Designing a nanobody against an Asp23/Gls24 family protein

Target, an Asp23/Gls24 family envelope stress response protein from Sulfobacillus harzensis: MEKRTEWGQTIIHDEVLAALASRAALSVPGVVQMSQHGLADNLNSLVRHDILARGVRVDESGDGHYDVDLFLMVQYGVKIAQVGRQVADRVNQALKEAVGSYPDHIGIHVEGVRTIEN

Starting binder, a nanobody (VHH): QVQLVESGGGLVQAGGSLRLSCAASGSTFSLYNMGWYRQAPGKQRDFLAVIDTDGVRVYADSVKGRFTISRDNAKNTAYLQMNSLKVEDTAVYYCAASLEVTDDFDYWGQGTQVTVSS

Here is the predicted structure of the unmutated complex.
Amino acid sequence: MEKRTEWGQTIIHDEVLAALASRAALSVPGVVQMSQHGLADNLNSLVRHDILARGVRVDESGDGHYDVDLFLMVQYGVKIAQVGRQVADRVNQALKEAVGSYPDHIGIHVEGVRTIEN
Amino acid sequence: QVQLVESGGGLVQAGGSLRLSCAASGSTFSLYNMGWYRQAPGKQRDFLAVIDTDGVRVYADSVKGRFTISRDNAKNTAYLQMNSLKVEDTAVYYCAASLEVTDDFDYWGQGTQVTVSS
């Protein structure tokens, strides 16, 4: 991702965007951890190790446009659509602050459900 | 109030793909969050995905990364692209709509049958 500054262009790598999105998602009540399972289907073609470990996929389409997909595990009993929207809201804010633009689309992929106590 | 009609269901071989459409009428489509559910015989209705008015997409764990929800506001239509279909995906698929992001949708289509054969 390229961002103009008063010193010229700054390149913001997808791994930084993935880290920001991951941290935002983990701050949402009901999100337990990030998941690599959905990203494993694409392991051989595209994904750096650190992006894979964060459960975030960033797809740039040029001119400051990009899509983000998050893969995560939620606590048993949560309302998936509502938790997913809360995740999207926090990720949108974090990415807007970092690169100056919102993603065109955010996909939230619940990969499984866990009981925190066990 | 909105009326929803699903189409695109049918018989498909395992490993195949199918795209379901949900045509909306009788209200302003762009104001609605759109969702897809399925129900196999003898089972509870299963949430699959929702796309909100801002284009945020949330997928349930049962999707396993194989389905993609989308919308086209100009055509008043929501879509579910289903790839890598398996016999266990056999069900009646329902389109749903609501004015609020929720796991309890207000409006429902009649459903379309999807049958995946070995």
């Amino acid at each position: 991702m390229e961002k103009r500054t008063e010193w010229g262009q700054t390149i913001i790598h997808d791994e930084v965007l993935a880290a920001l999105a991951s941290r935002a998602a983990l701050s949402v009540p009901g999100v337990v951890q990030m998941s690599q399972h959905g990203l494993a289907d694409n392991l051989n073609s595209l994904v750096r190790h650190d992006i894979l470990a964060r459960g975030v996929r960033v797809d740039e389409s040029g001119d400051g446009h990009y899509d983000v997909d998050l893969f995560l595990m939620v606590q048993y009993g949560v309302k998936i659509a509502q938790v997913g929207r809360q995740v999207a809201d926090r990720v949108n804010q974090a990415l807007k602050e970092a690169v100056g633009s919102y993603p065109d689309h955010i996909g939230i992929h619940v990969e499984g459900v866990r009981t925190i106590e066990n | 109030q909105v009326q929803l009609v699903e189409s695109g269901g049918g018989l498909v071989q395992a490993g195949g793909s199918l795209r379901l459409s949900c045509a909306a009428s009788g209200s302003t489509f762009s104001l609605y969050n759109m969702g897809w559910y399925r129900q196999a015989p003898g089972k509870q209705r299963d949430f699959l995905a929702v796309i909100d008015t801002d284009g945020v997409r949330v997928y349930a764990d049962s999707v396993k990364g194989r389905f993609t929800i989308s919308r086209d506001n100009a055509k008043n239509t929501a879509y579910l692209q289903m790839n890598s279909l398996k016999v266990e995906d056999t069900a009646v698929y329902y389109c749903a709509a609501s004015l609020e992001v929720t796991d309890d949708f207000d409006y429902w289509g009649q459903g379309t049958q999807v049958t995946v054969s070995s």

The site combined a target helix (I80, A81, G84, R85, A88), a strand (H105 to V110) and the loop residues K79, E111 and G112. The binder's CDR2 ran along the strand and faced the helix, flanked by CDR3 and framework residues F47 and D61. Numbering is sequential along each chain and follows no antibody scheme.

Every structure and binding outcome here was predicted by computation, and none was measured. Each mutant was compared with the parent, the best design up to that point, and its substitutions were dropped unless it became the new parent.

Mutant 1. When D52N was introduced into the binder, predicted binding weakened sharply. D52 had formed a salt bridge with target R85, and the mutant could not be docked reliably. Asparagine removes the charge without adding packing surface, so it probably gave up a contact and offered nothing in return.

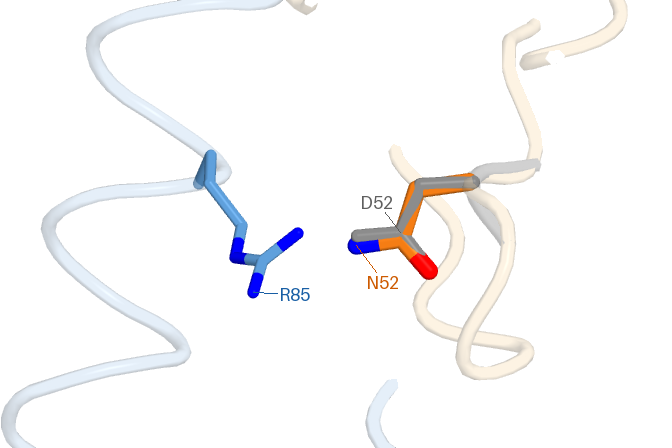
Binder D52N laid onto the parent's pose near target R85, with the old side chain gray, the new one orange and target residues blue. Only one of the repeated predictions is pictured each time, with dashes for its possible hydrogen bonds; the description keeps to bonds found in a majority of the models.

Mutant 2. For Y59D/T102S, predicted binding was lower. Y59 had packed against target H109 and made backbone hydrogen bonds with target I108 and V110. D59 kept these contacts and added a hydrogen bond to H109, but binder D61 stopped packing against V110. Binder position 102 only grazed the helix with either residue, making the lost aromatic ring the likelier cause.

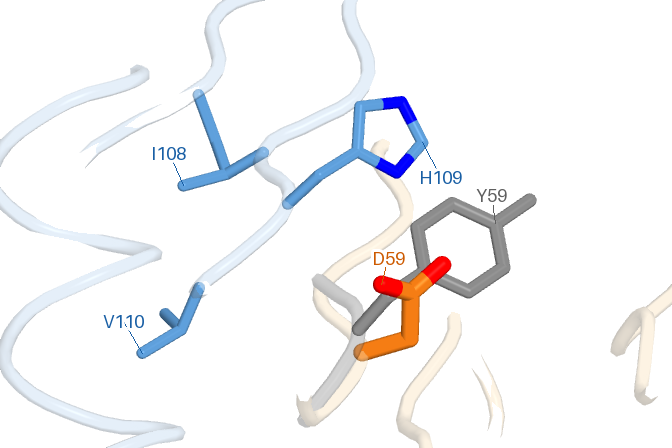
Binder Y59D with target I108, H109 and V110.

Mutant 3. Predicted affinity following V58M/D103N turned out much lower, and no dependable complex emerged. V58 had sat against target I80, G84 and I108, between helix and strand, where a long, flexible methionine may fit poorly. D103 had packed against target K79 and A81 and hydrogen-bonded to the backbone of I80 and A81. A carboxylate suits such exposed backbone at the start of a helix better than an amide does. Either substitution could have been responsible.

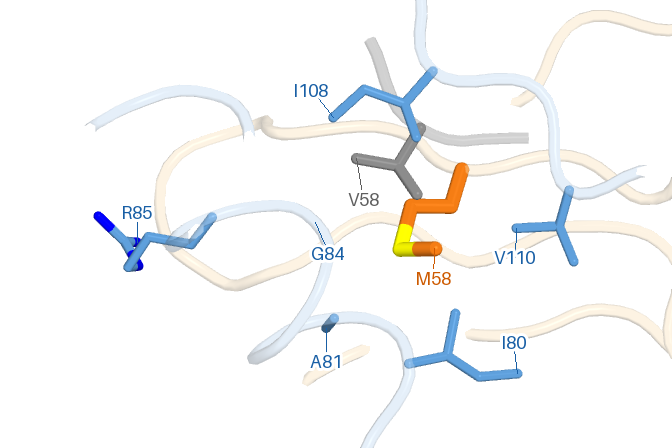
Binder V58M with target I80, A81, G84, R85, I108 and V110.

Mutant 4. The modelled interaction between the target and the V56I/Y59L variant suffered badly. V56 had rested on target A88, and Y59 on target H109. Isoleucine added bulk and leucine removed a flat ring, but the placement was too uncertain to show which mattered.

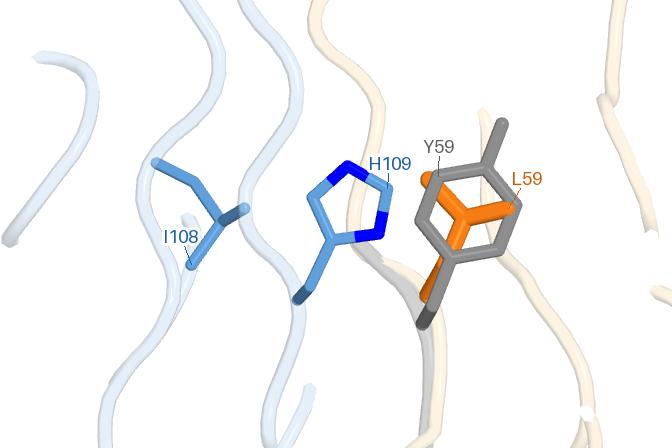
Binder Y59L with target I108 and H109.

Mutant 5. With V50I/Y59L in the binder, predicted binding weakened greatly, again without a trustworthy pose. V50 had packed against target A81, and isoleucine might have crowded it. Suspicion fell more on Y59L, which this mutant shared with the previous one.

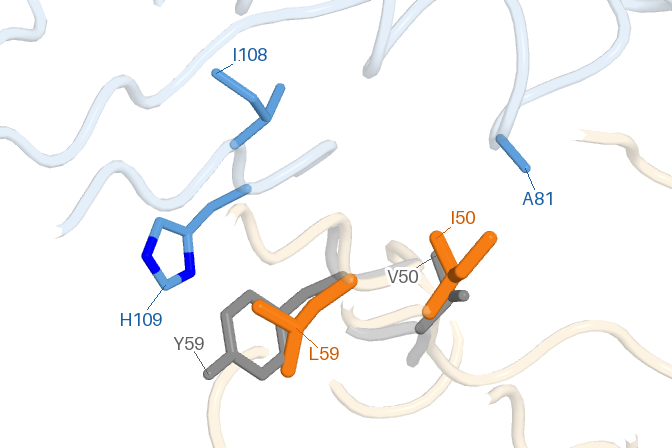
Binder V50I/Y59L with target A81, I108 and H109.

Mutant 6. For R57T/D103N, predicted binding was far lower, and the binder found no settled position. R57 had formed a salt bridge with target D69, packed against G107 and made backbone hydrogen bonds with I106 and I108. Threonine could not make that salt bridge, but D103N had also appeared in mutant 3, so the loss could not be assigned to position 57.

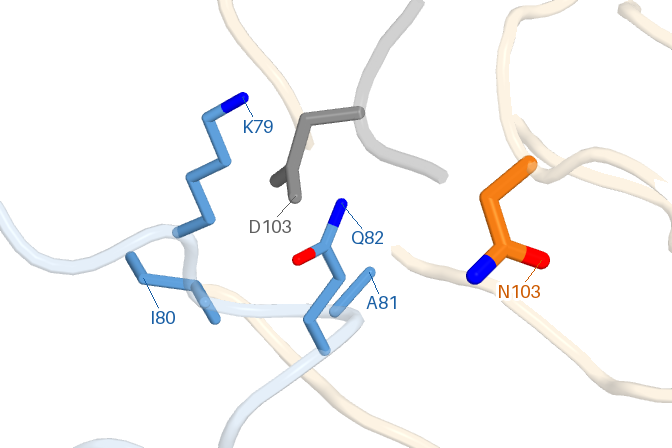
Binder D103N laid onto the parent's pose near target K79, I80, A81 and Q82.

Mutant 7. Predicted affinity following R57Q/Y59E fell steeply. The pair removed both the positive charge near target D69 and the ring against target H109. Both positions paired with the target strand, which may explain why no reliable complex formed, though their effects could not be separated.

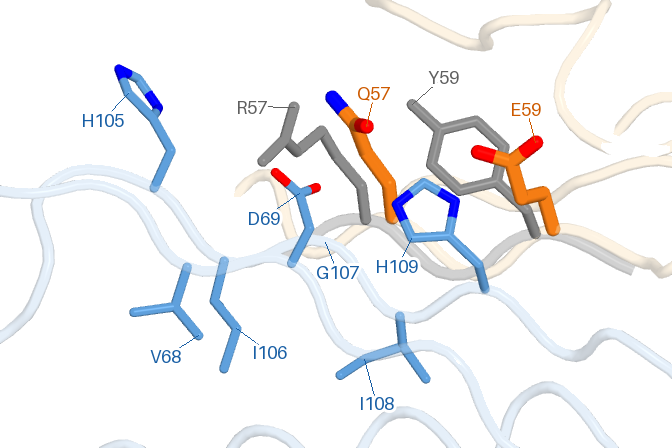
Binder R57Q/Y59E with target V68, D69 and H105 to H109.

Mutant 8. The modelled interaction with the R57E/V101S variant suffered heavily, leaving the pose unresolved. Glutamate would have put a negative charge near target D69, while serine removed the nonpolar surface that V101 had laid against target R85. Repulsion and lost packing were both plausible causes.

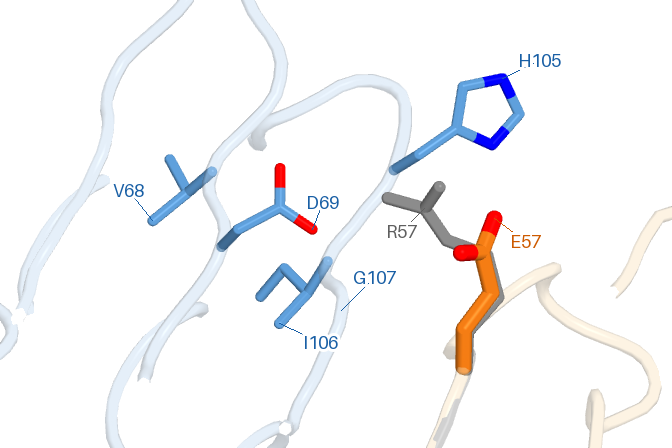
Binder R57E laid onto the parent's pose near target V68, D69, H105, I106 and G107.

Mutant 9. When V58I was introduced, predicted binding improved. Isoleucine kept valine's contacts with target I80, G84 and I108 and also reached A81 and R85. The extra carbon apparently filled space against the helix while preserving the β-branched shape that suits a strand. This mutant became the parent.

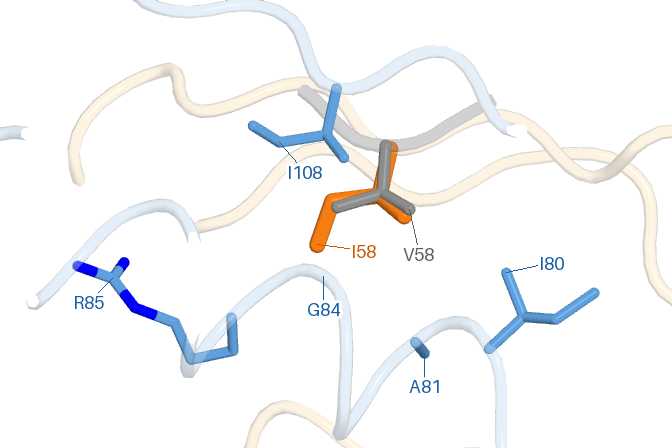
Binder V58I with target I80, A81, G84, R85 and I108.

Mutant 10. For Y59L alone, predicted binding was much lower. The backbone hydrogen bonds to target I108 and V110 survived, but packing against H109 disappeared. Binder D61 also lost its packing against target V110 and G112 and lay close to the like-charged E111. The tyrosine ring thus seemed to position this end of the interface, and its removal could have accounted for mutants 4 and 5.

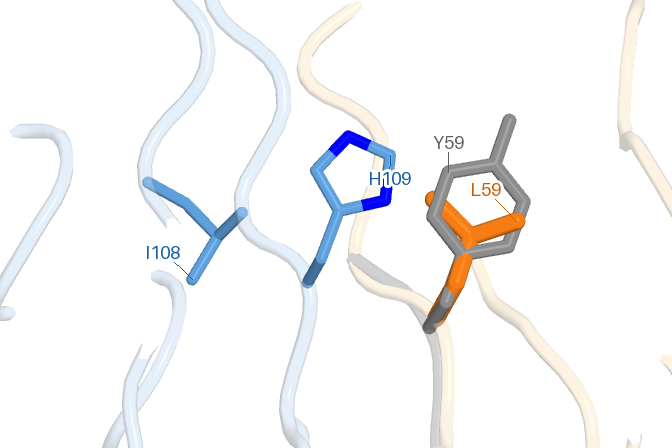
Binder Y59L with target I108 and H109.

Mutant 11. Predicted affinity following D54W/D103W turned out far lower, with no credible docking. D54 had formed a salt bridge with target R85, and D103 had been hydrogen-bonded to the start of the target helix in the original design. Bulky, neutral tryptophan could reproduce neither role, and either replacement may have been enough.

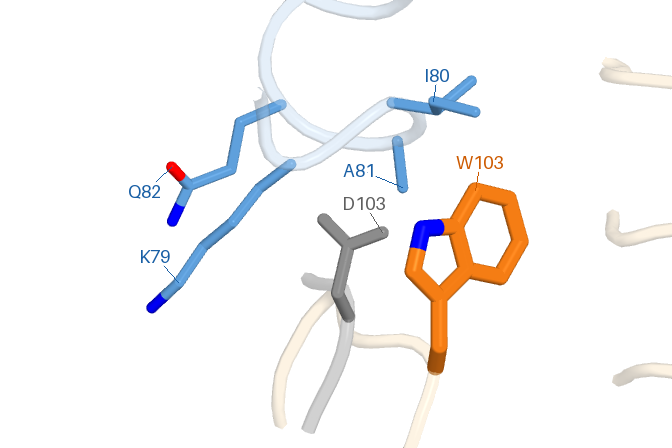
Binder D103W with target K79, I80, A81 and Q82.

Mutant 12. The modelled interaction with the D52Y/G55R variant benefited. Y52 exchanged the salt bridge with target R85 for packing against it, and R55 only brushed target H105 and I106. Binder V56 gained contact with R85 and lost it with I106, while binder V101 left target A81. An aromatic ring can lie against arginine, so tyrosine may have supplied the compensation that asparagine lacked in mutant 1. Neither substitution was tested alone, and both passed into the new parent.

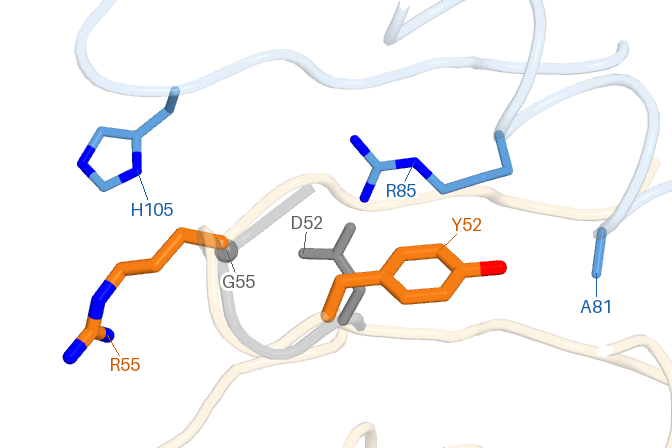
Binder D52Y/G55R with target A81, R85 and H105.

Mutant 13. With Y59S in the binder, predicted binding weakened markedly. Serine kept the backbone pairing and hydrogen-bonded to target H109, but no longer packed against it. Binder D61 again lost its packing against target V110 and G112. As with aspartate, a polar contact seemed a poor exchange for the ring.

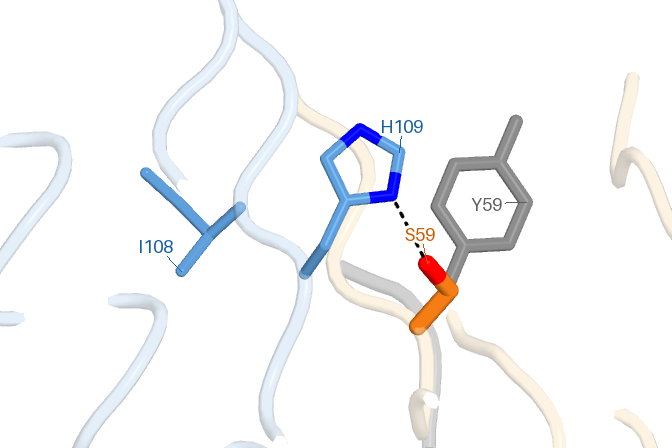
Binder Y59S with target I108 and H109.

Mutant 14. For R57T/T102D, predicted binding was higher. In this parent R57 no longer bridged to target D69, and T57 preserved its backbone hydrogen bonds with target I106 and I108. Binder position 102 had no lasting target contact before or after, so the contacts did not explain the gain, although threonine's preference for strands may have helped. The result also pointed to D103N as the problem in mutant 6, albeit in a different parent. This mutant became the parent.

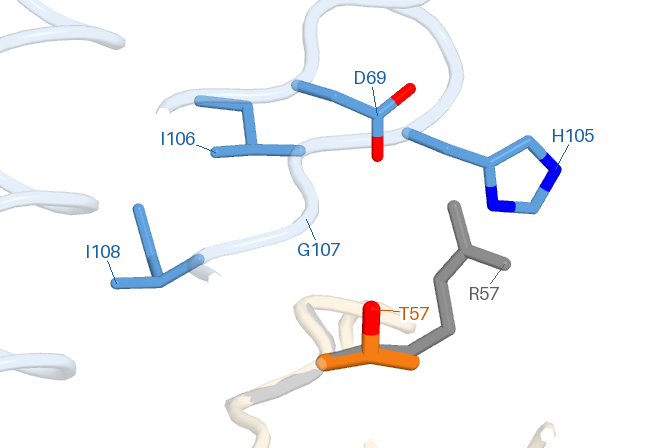
Binder R57T with target D69 and H105 to I108.

Mutant 15. Predicted affinity following L31T/I58V was essentially unchanged. Binder position 31, in CDR1, stayed clear of the target. Valine gave up target A81 and R85 but touched I80, and binder Y52 gained a hydrogen bond to the backbone of A81. That bond may have offset the lost packing, making isoleucine less important here than in mutant 9. The parent was kept.

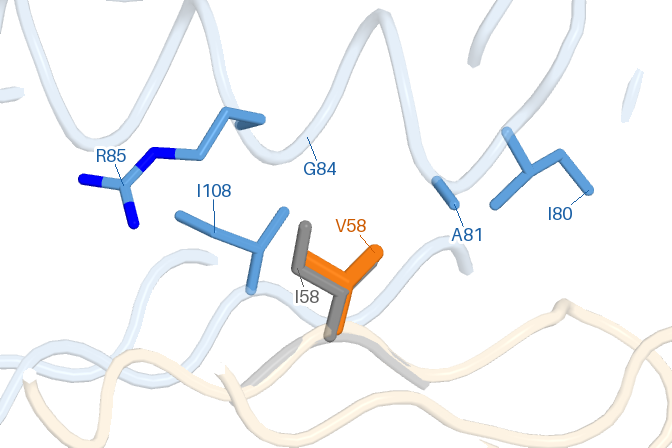
Binder I58V with target I80, A81, G84, R85 and I108.

Mutant 16. The modelled interaction with the R55L variant was largely unaffected. Leucine, like arginine, only skimmed target H105 and I106. The charge at position 55 therefore seemed to matter little, which favored D52Y, or simply the loss of glycine, as the source of the gain in mutant 12. The parent was kept.

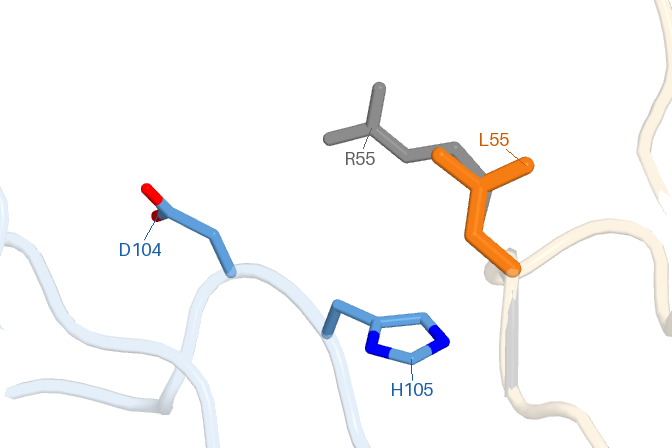
Binder R55L with target D104 and H105.

Mutant 17. When V56Y/T57F was introduced, predicted binding stayed about the same. Y56 left target R85, kept A88, reached N92 and I106, and both packed against and hydrogen-bonded to D89. F57 retained the backbone pairing and added packing against target H105. Binder R55 gained hydrogen bonds to target N92 and the backbones of P103 and I106. However, binder D54 lost its salt bridge to R85, and binder I58 lost A81 and R85. Gains at one edge apparently cancelled losses on the helix, and the parent was kept.

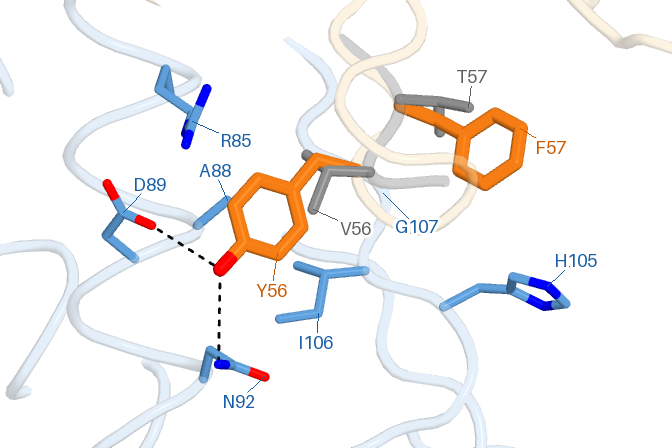
Binder V56Y/T57F with target R85, A88, D89, N92, H105, I106 and G107.

The best design overall was mutant 14, carrying D52Y/G55R/R57T/V58I/T102D. It had a confidently modelled interface and was predicted to bind far better than the starting nanobody.

Final binder: QVQLVESGGGLVQAGGSLRLSCAASGSTFSLYNMGWYRQAPGKQRDFLAVIYTDRVTIYADSVKGRFTISRDNAKNTAYLQMNSLKVEDTAVYYCAASLEVDDDFDYWGQGTQVTVSS

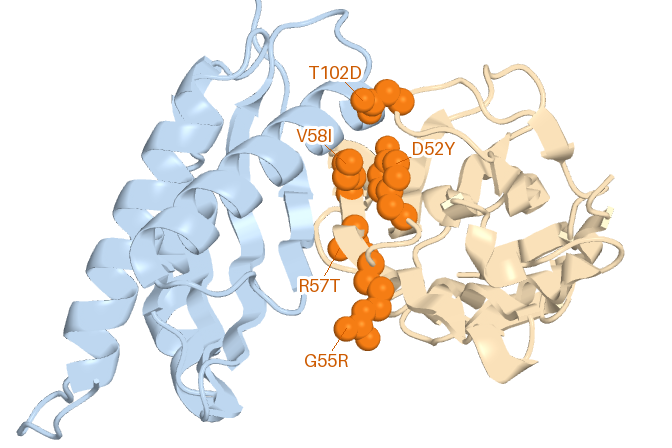
The final complex, with the target pale blue, the binder pale orange and side chains that differ from the start as orange spheres.

The predictions favored a binder that paired with the target strand and packed against the neighboring helix. Binder positions 57, 59 and 61 supplied backbone hydrogen bonds to target I106, I108 and V110. Position 57 accepted threonine or phenylalanine, whereas position 59 called for tyrosine against target H109. Position 58 favored a β-branched hydrophobic residue between helix and strand, with F47 covering target I80 and A81 nearby. Target R85 was best met by binder Y52, V56 and V101 for packing and D54 for charge, while position 55 accepted arginine or leucine.

The predictions argued against leucine or small polar residues at 59 and against asparagine at 52. More tentatively, they disfavored glutamate at 57 and any replacement of D103, which were tested only in pairs. Added contacts at the rim brought no predicted benefit when they came at the expense of those around target R85.